Interviewer: An isoleucine sits in a cysteine-rich loop of our target, ferredoxin, at the site that an antibody Fv is modelled to cover.

The target sequence is: MRIVLHERWKCIGCGACAAVAPDFWEMSDDGYADLKDCEREEVEEGVKETRKLKKEEEDENQNAADSCPAECIHVKDED

The starting Fv is: VH: QVQLVQSGAEVKKPGASVKVSCKAFGYNFTIGAMHWVRQAPGQGLEWVGWIILLYGDTNYAQKFQGRVTMTRDTSISTAYMELSRLRSDDTAVYYCARLLPGPTGAAIWGQGTMVTVSS VL: DIQMTQSPSSVSASVGDRVTIACRASESVLVLLNWYQQRPGKAPQLLIYAADKLHSGVPSRFSGSGSGTDFTLTINSLQPEDFATYYCQQTRKTPQTFGGGTKLEIK

This is the structural model for those sequences.
């Protein structure tokens, strides 16, 4: 099962993810990106967002990950 | 009002260094990157590099590697670009810019700093 | 590095005309492309971000389109204040390169 993971504490607010994958990403009023329809967890470093991906959704989110200059978005296998 | 104010024009001899400052007003300074872009007289825009303001990480265009240093002081909301070993073809207007589209988006350019390199 | 090719390098047009400016990337930039207007002696100003989204306060006569490698800026019904130089910029990968510019002249 593939997921997309967002280390929100690393986000710099560039907006690339929301432009590339608007069905999954939006910009928050605080200037940082939010992952839509995600599980949100407070961890030691900050907010972690995760969402399970269907096979057809993987490429779109990989494009978002590849375009993130802070490398805060990861498409990976569920642990 | 959101604004970027740059330091004044500089005249330098070849081989010298210049440091341009860019002070931000009216927004959360640490969001995003500060871009530096230059424009030689009568020419187009050229991306020099950026600094990610929260972390201080930098990325420079290849032609400036080894000659440019970008820094920031978050306590005074100021970014800096220093260019060393100046040559006559470094003569340009140097802009700082904050380019963050979106609902809180700011597309703010400084007024530009003319740097003239002549013997 | 991604090279950005802008065409034409200059265009002469009249008030009321429709003008289209092209920008081509050497590899896909997805929709991560901005358009800027620069009037003589002024800093550039953002017109369009993410290929087709108008920046706040930009008149609706400006529009952008495209994705991947081919992009256009269209100005419908030119106004006197639109005579300027226009630049595209890809924002997918560093260095975030600009096109060479298109100078839009009256007549």
């Amino acid at each position: 099962m593939r997921i997309v993971l967002h280390e929100r504490w690393k986000c710099i607010g560039c907006g690339a993810c929301a432009a590339v994958a608007p069905d999954f990403w939006e910009m928050s009023d605080d200037g940082y990106a939010d992952l839509k329809d995600c599980e949100r967890e407070e961890v030691e470093e900050g907010v972690k967002e995760t969402r399970k991906l269907k096979k057809e959704e993987e490429d779109e989110n990989q494009n978002a990950a590849d375009s993130c200059p802070a490398e805060c978005i990861h498409v990976k296998d569920e642990d | 009002q959101v604004q970027l104010v740059q330091s004044g024009a500089e005249v330098k001899k070849p081989g010298a260094s210049v440091k341009v400052s860019c002070k931000a007003f009216g927004y959360n300074f640490t969001i995003g990157a500060m871009h530096w872009v230059r424009q030689a007289p009568g020419q187009g825009l050229e991306w020099v590099g950026w600094i990610i303001l929260l972390y201080g990480d930098t990325n420079y265009a290849q032609k400036f590697q080894g000659r440019v240093t970008m820094t920031r002081d978050t306590s005074i909301s100021t970014a800096y670009m220093e260019l060393s070993r100046l040559r006559s073809d470094d003569t340009a207007v140097y802009y700082c810019a904050r380019l963050l589209p979106g609902p809180t988006g700011a597309a703010i350019w400084g007024q530009g700093t003319m740097v003239t390199v002549s013997s | 590095d991604i090279q950005m090719t802008q065409s034409p390098s200059s265009v002469s047009a009249s008030v009321g005309d429709r003008v289209t400016i092209a920008c081509r990337a050497s590899e896909s930039v997805l929709v991560l492309l901005n358009w800027y207007q620069q009037r003589p002696g002024k800093a550039p100003q953002l017109l369009i971000y993410a290929a087709d989204k108008l920046h706040s306060g930009v008149p609706s006569r400006f529009s952008g389109s495209g994705s991947g490698t081919d992009f256009t800026l269209t100005i419908n019904s030119l106004q006197p204040e639109d005579f300027a130089t226009y630049y595209c910029q890809q924002t997918r990968k560093t260095p975030q390169t600009f096109g060479g510019g298109t100078k839009l002249e009256i007549k």

How do the two meet?

Designer: Every structure and outcome here comes from a prediction model, not a measurement, and real binding may differ. Numbering is sequential along each chain rather than by an antibody scheme, and I mark the antibody's residues as heavy or light.

That isoleucine is target Ile12. It shares a backbone hydrogen bond with heavy Gly32 and lies against heavy Ile52. Heavy Trp50 rests on target Pro69, while light Leu30, Val31 and Leu32 gather around Val20 on a target helix. Each variant is built from the best design so far, the template, and compared with it.

Interviewer: What happens with heavy L100F + light L30F?

Designer: Predicted binding is weaker. In the template, heavy Leu100 in CDR-H3 grazes target Ile12, Gly13 and Cys14, and light Leu30 in CDR-L1 sits against target Val20 and Asn63. The rings may be too bulky, but the variant cannot be placed reliably, so there are no new contacts to confirm that.

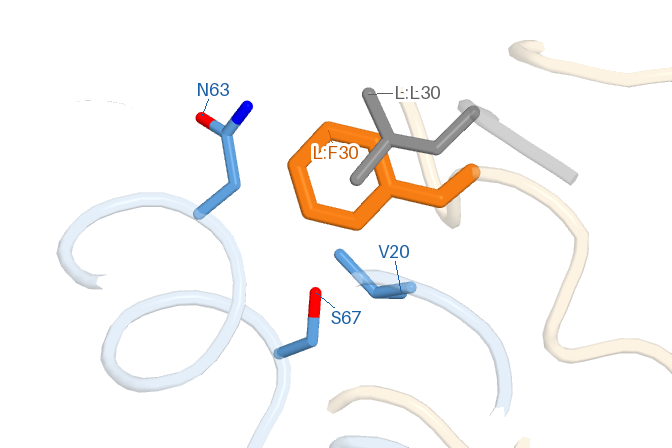
Light L30F is shown near target Val20, Asn63 and Ser67, with the old side chain gray, the new one orange and target residues blue. Throughout, dashed lines are the polar contacts of just the one model drawn; the text follows the consensus of the predictions, so the two can differ.

Interviewer: And heavy A33M + light R92W?

Designer: Predicted affinity rises sharply, and this becomes the template. Heavy Ala33 in CDR-H1 has no consistent contact, whereas methionine reaches target Ile12, Cys14 and Pro69. Light Arg92 in CDR-L3 only skims target Asn63 and Ser67, whereas tryptophan lies against Asp66 and Ser67. Both replacements plausibly bury more surface, though their shares cannot be separated.

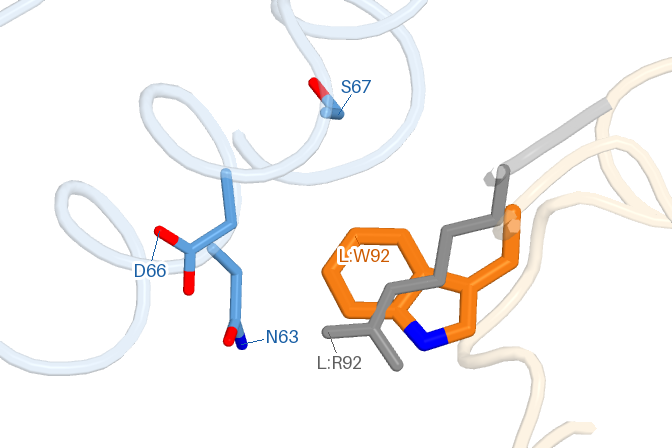
Light R92W is shown with target Asn63, Asp66 and Ser67.

Interviewer: How does heavy W50F + light W92L compare?

Designer: It is inferior by the score. At heavy position 50 in CDR-H2, phenylalanine hardly reaches target Pro69, which tryptophan covers. Light Leu92 keeps target Ser67 but loses Asp66. Both new residues are hydrophobic, so I suspect that the size of tryptophan matters at one or both sites.

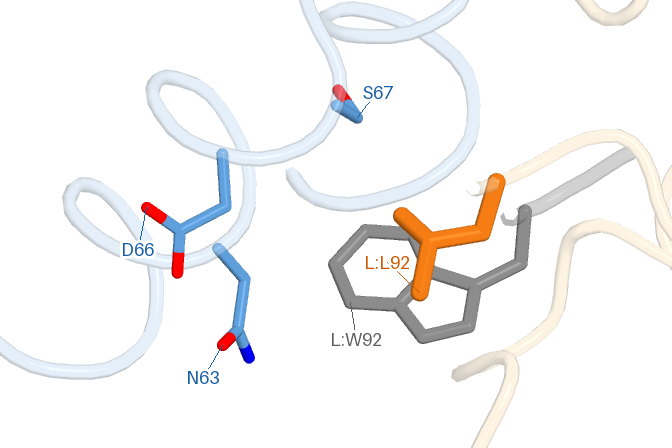
Light W92L appears beside target Asn63, Asp66 and Ser67.

Interviewer: What about heavy Y55F alone?

Designer: Predicted affinity falls. In the template, this CDR-H2 tyrosine hydrogen-bonds to the backbone of target Lys10 and leans on Lys10 and Ile12. Phenylalanine retains only the Ile12 contact. Since just the hydroxyl is removed, its hydrogen bond probably helps hold the ring against the target.

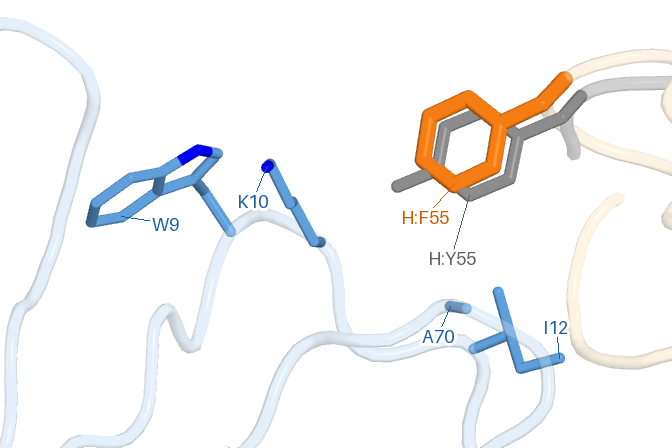
Heavy Y55F is drawn with target Trp9, Lys10, Ile12 and Ala70.

Interviewer: What does heavy N28T do?

Designer: Predicted binding is essentially unchanged, so the template stays. Heavy Asn28 in CDR-H1 just brushes target Tyr32, and threonine makes no lasting contact. The position appears peripheral.

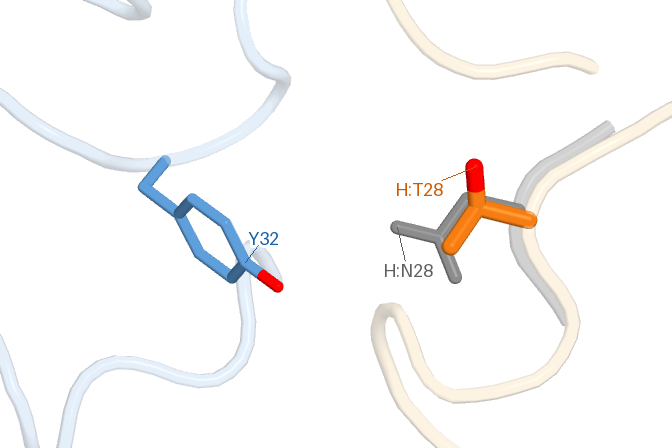
Heavy N28T is shown near target Tyr32.

Interviewer: And heavy I31H, in the same loop?

Designer: Predicted binding is stronger, and the replacement is carried forward. Isoleucine rests on target Gly13 and Tyr32. Histidine keeps Tyr32, lies against target Gly31 and hydrogen-bonds to its backbone. A ring that can both pack and bond seems to suit this exposed backbone, even though heavy Met33 and Tyr55 lose some packing.

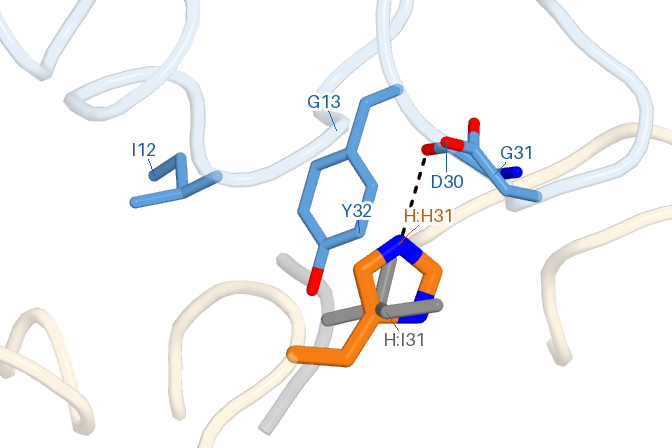
Heavy I31H appears among target Ile12, Gly13, Asp30, Gly31 and Tyr32.

Interviewer: How does light L32Y + W92H fare?

Designer: Predicted affinity decreases greatly. In the template, light Leu32 fits against target Ala16 and Val20, and light Trp92 spans target Asn63, Asp66 and Ser67. Tyrosine might crowd the first helix and histidine cover less of the second, but without a dependable pose for the variant, that is conjecture.

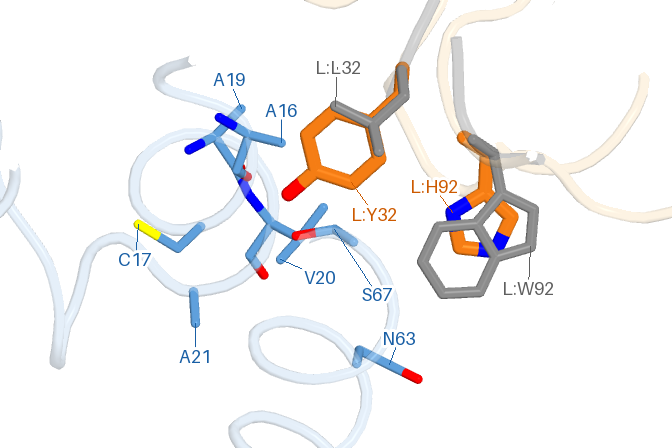
Light L32Y + W92H is laid onto the template's pose, near target Ala16, Val20, Asn63 and Ser67.

Interviewer: What about light L30N + W92H?

Designer: That variant is far inferior by the score. Light Asn30 keeps leucine's contact with target Val20 but loses Asn63. Light His92 hydrogen-bonds to target Ser67 in place of tryptophan's broad packing. Apparently the new bond cannot make up for the nonpolar coverage lost across the pair.

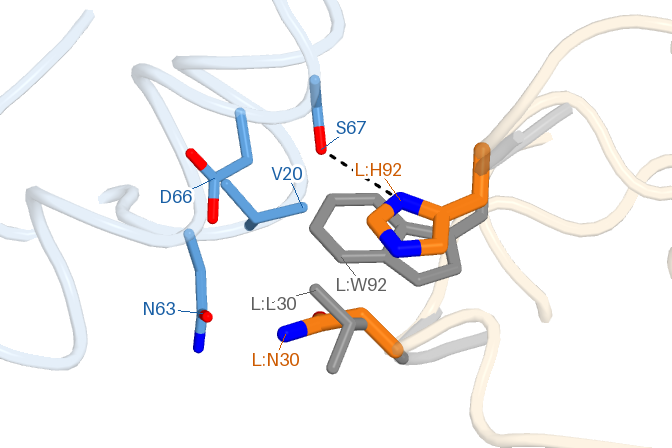
Light L30N + W92H is shown with target Val20, Asn63, Asp66 and Ser67.

Interviewer: And heavy L54I?

Designer: Predicted affinity holds about level, and the template keeps leucine. This CDR-H2 residue has no stable contact, and isoleucine only grazes target Ile12, so moving the side chain's branch probably changes little that is buried.

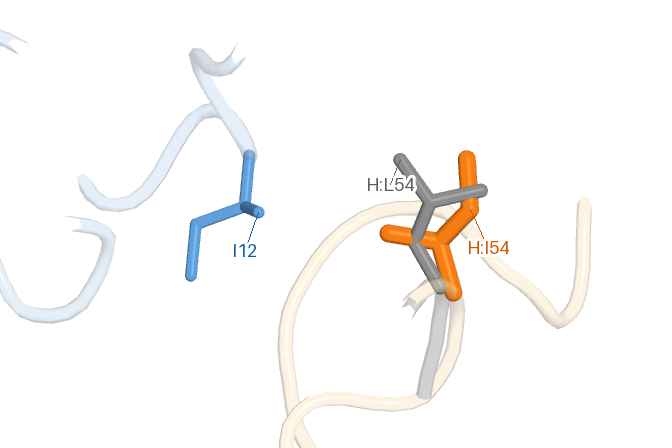
Heavy L54I is drawn beside target Ile12.

Interviewer: What comes of heavy T104V + light L30D?

Designer: Predicted binding is much weaker. At heavy position 104 in CDR-H3, valine meets target Asp29 and Gly31 just as threonine does. Light Asp30 stays on target Val20 but loses Asn63. I suspect the cost of putting a charge against a nonpolar patch on an acidic target, although losing threonine's hydroxyl could also contribute.

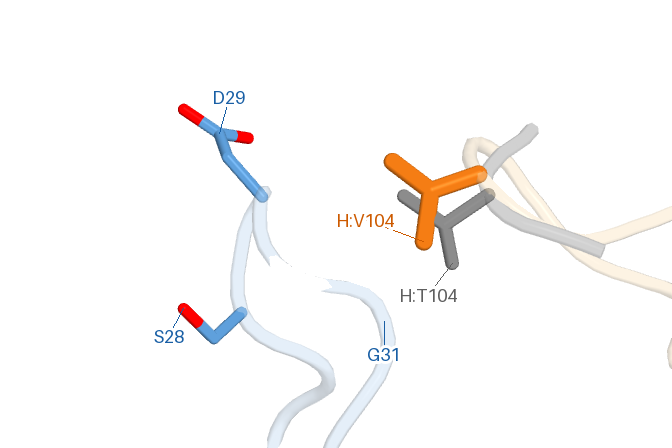
Heavy T104V appears with target Ser28, Asp29 and Gly31.

Interviewer: How about heavy L99Q + P103V?

Designer: Predicted affinity increases, making this the template. Neither original CDR-H3 residue touches the target consistently. Heavy Gln99 now hydrogen-bonds to the backbone of target Cys14, which heavy Val103 lightly brushes. Heavy Gly102 also gains a backbone hydrogen bond with target Gly13, while heavy Thr104 leaves target Asp29 and Gly31. The amide offers a polar partner, and removing proline may let the loop resettle, so either replacement could be responsible.

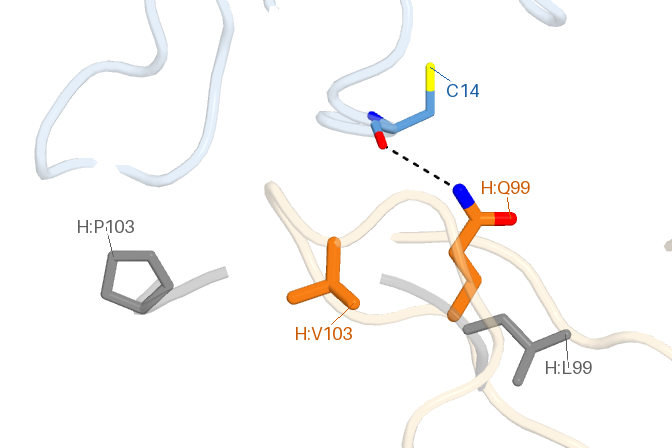
Heavy L99Q + P103V is shown around target Cys14.

Interviewer: What does light L30S + L32V give?

Designer: A steep fall in predicted affinity. Together the leucines cover target Ala16, Val20 and Asn63, but light Ser30 scarcely reaches target Val20, and light Val32 only skims target Ala16 and Val20. The shorter side chains seem to leave that helix poorly covered. Heavy His31 also loses its hydrogen bond.

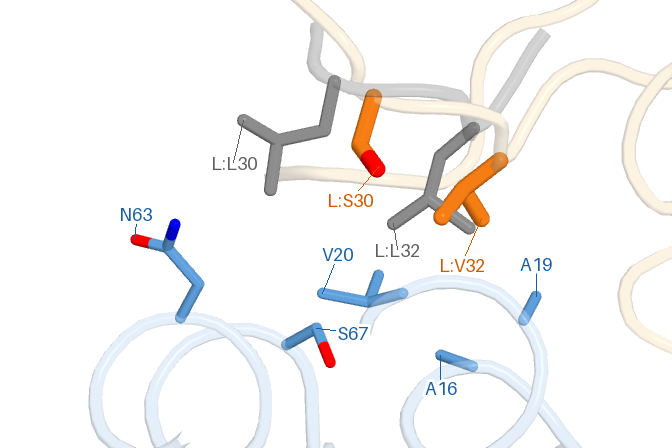
Light L30S + L32V is drawn with target Ala16, Ala19, Val20, Asn63 and Ser67.

Interviewer: And heavy G102L?

Designer: It is inferior by the score. Leucine preserves glycine's backbone bond to target Gly13 and adds packing against target Met27 and Gly31, but heavy His31 no longer bonds to that Gly31. The added bulk may disturb a neighbouring interaction worth more than the surface it gains.

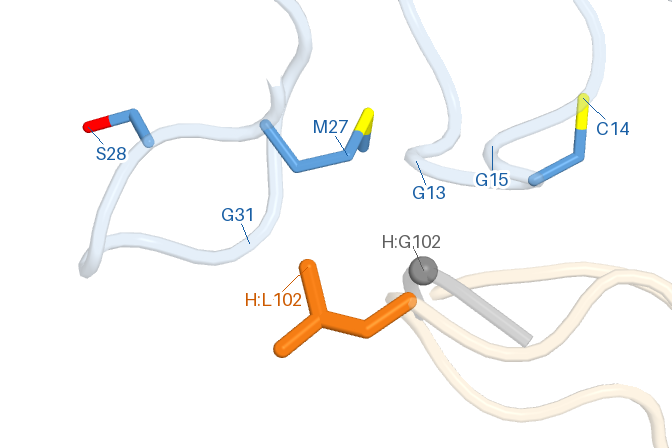
Heavy G102L appears among target Gly13, Cys14, Gly15, Met27, Ser28 and Gly31.

Interviewer: What happens next door, with heavy P101A?

Designer: There is no clear shift in predicted binding, so proline stays. Alanine rests on target Gly31 as proline does, which suggests that the ring is dispensable, although heavy His31 and Met33 shed some packing.

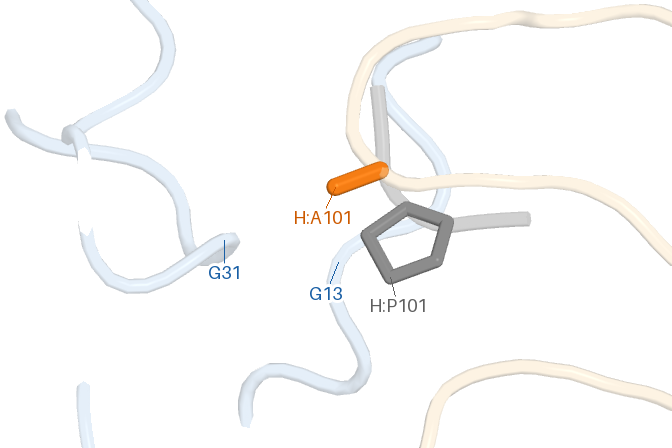
Heavy P101A is shown beside target Gly13 and Gly31.

Interviewer: How does heavy H31I + light W92K compare?

Designer: Predicted affinity decreases markedly. Heavy Ile31 loses histidine's hold on target Gly31 and Tyr32, and light Lys92 merely brushes target Asp66 and Ser67, where tryptophan packs. Heavy Gln99 also loses its hydrogen bond. A positive charge near an aspartate seems a poor substitute for a broad ring, though reverting the histidine probably costs something too.

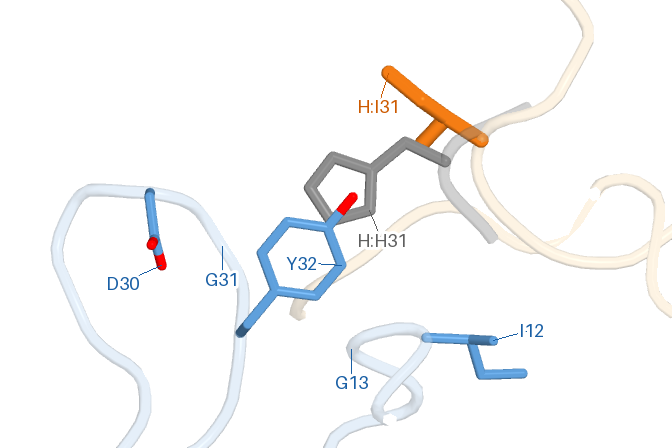
Heavy H31I is drawn with target Ile12, Gly13, Asp30, Gly31 and Tyr32.

Interviewer: Which design ranks highest overall?

Designer: The one carrying heavy I31H + A33M + L99Q + P103V and light R92W. Its predicted binding is far stronger than that of the starting Fv, and its interface is modelled with confidence.

Its sequence is: VH: QVQLVQSGAEVKKPGASVKVSCKAFGYNFTHGMMHWVRQAPGQGLEWVGWIILLYGDTNYAQKFQGRVTMTRDTSISTAYMELSRLRSDDTAVYYCARQLPGVTGAAIWGQGTMVTVSS VL: DIQMTQSPSSVSASVGDRVTIACRASESVLVLLNWYQQRPGKAPQLLIYAADKLHSGVPSRFSGSGSGTDFTLTINSLQPEDFATYYCQQTWKTPQTFGGGTKLEIK

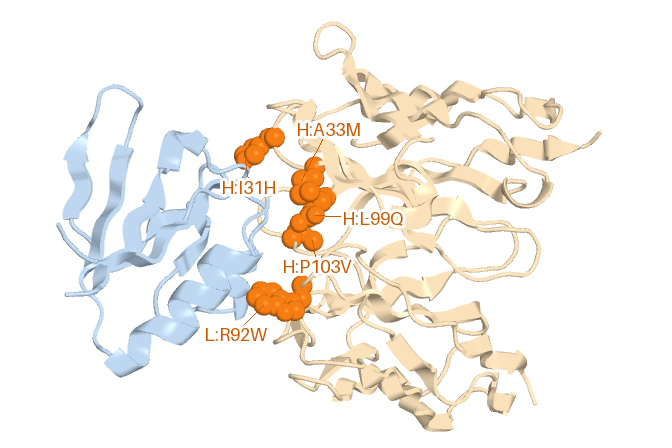
The whole final complex shows the target pale blue and the binder pale orange, with side chains that differ from the start as orange spheres.

Interviewer: So what does this target want from a binder?

Designer: The predictions favor hydrogen bonds to exposed target backbone, surrounded by nonpolar packing. Heavy Tyr55, His31, Gln99 and Gly102 supply those bonds, to target Lys10, Gly31, Cys14 and Gly13 respectively. Heavy Met33, Trp50 and Ile52 provide sizeable hydrophobic side chains over the patch formed by target Ile12 and Pro69.

On the helices, the predictions favor leucines at light positions 30 and 32 around target Val20, and a broad aromatic, light Trp92, across target Asn63, Asp66 and Ser67. They disfavor short, polar or charged substitutes at those light positions, aromatics in place of the two leucines, a bulky residue at heavy 102, and loss of the heavy Tyr55 hydroxyl. The preferences at heavy 31, 55 and 102 rest on single replacements, while those drawn from pairs are less certain.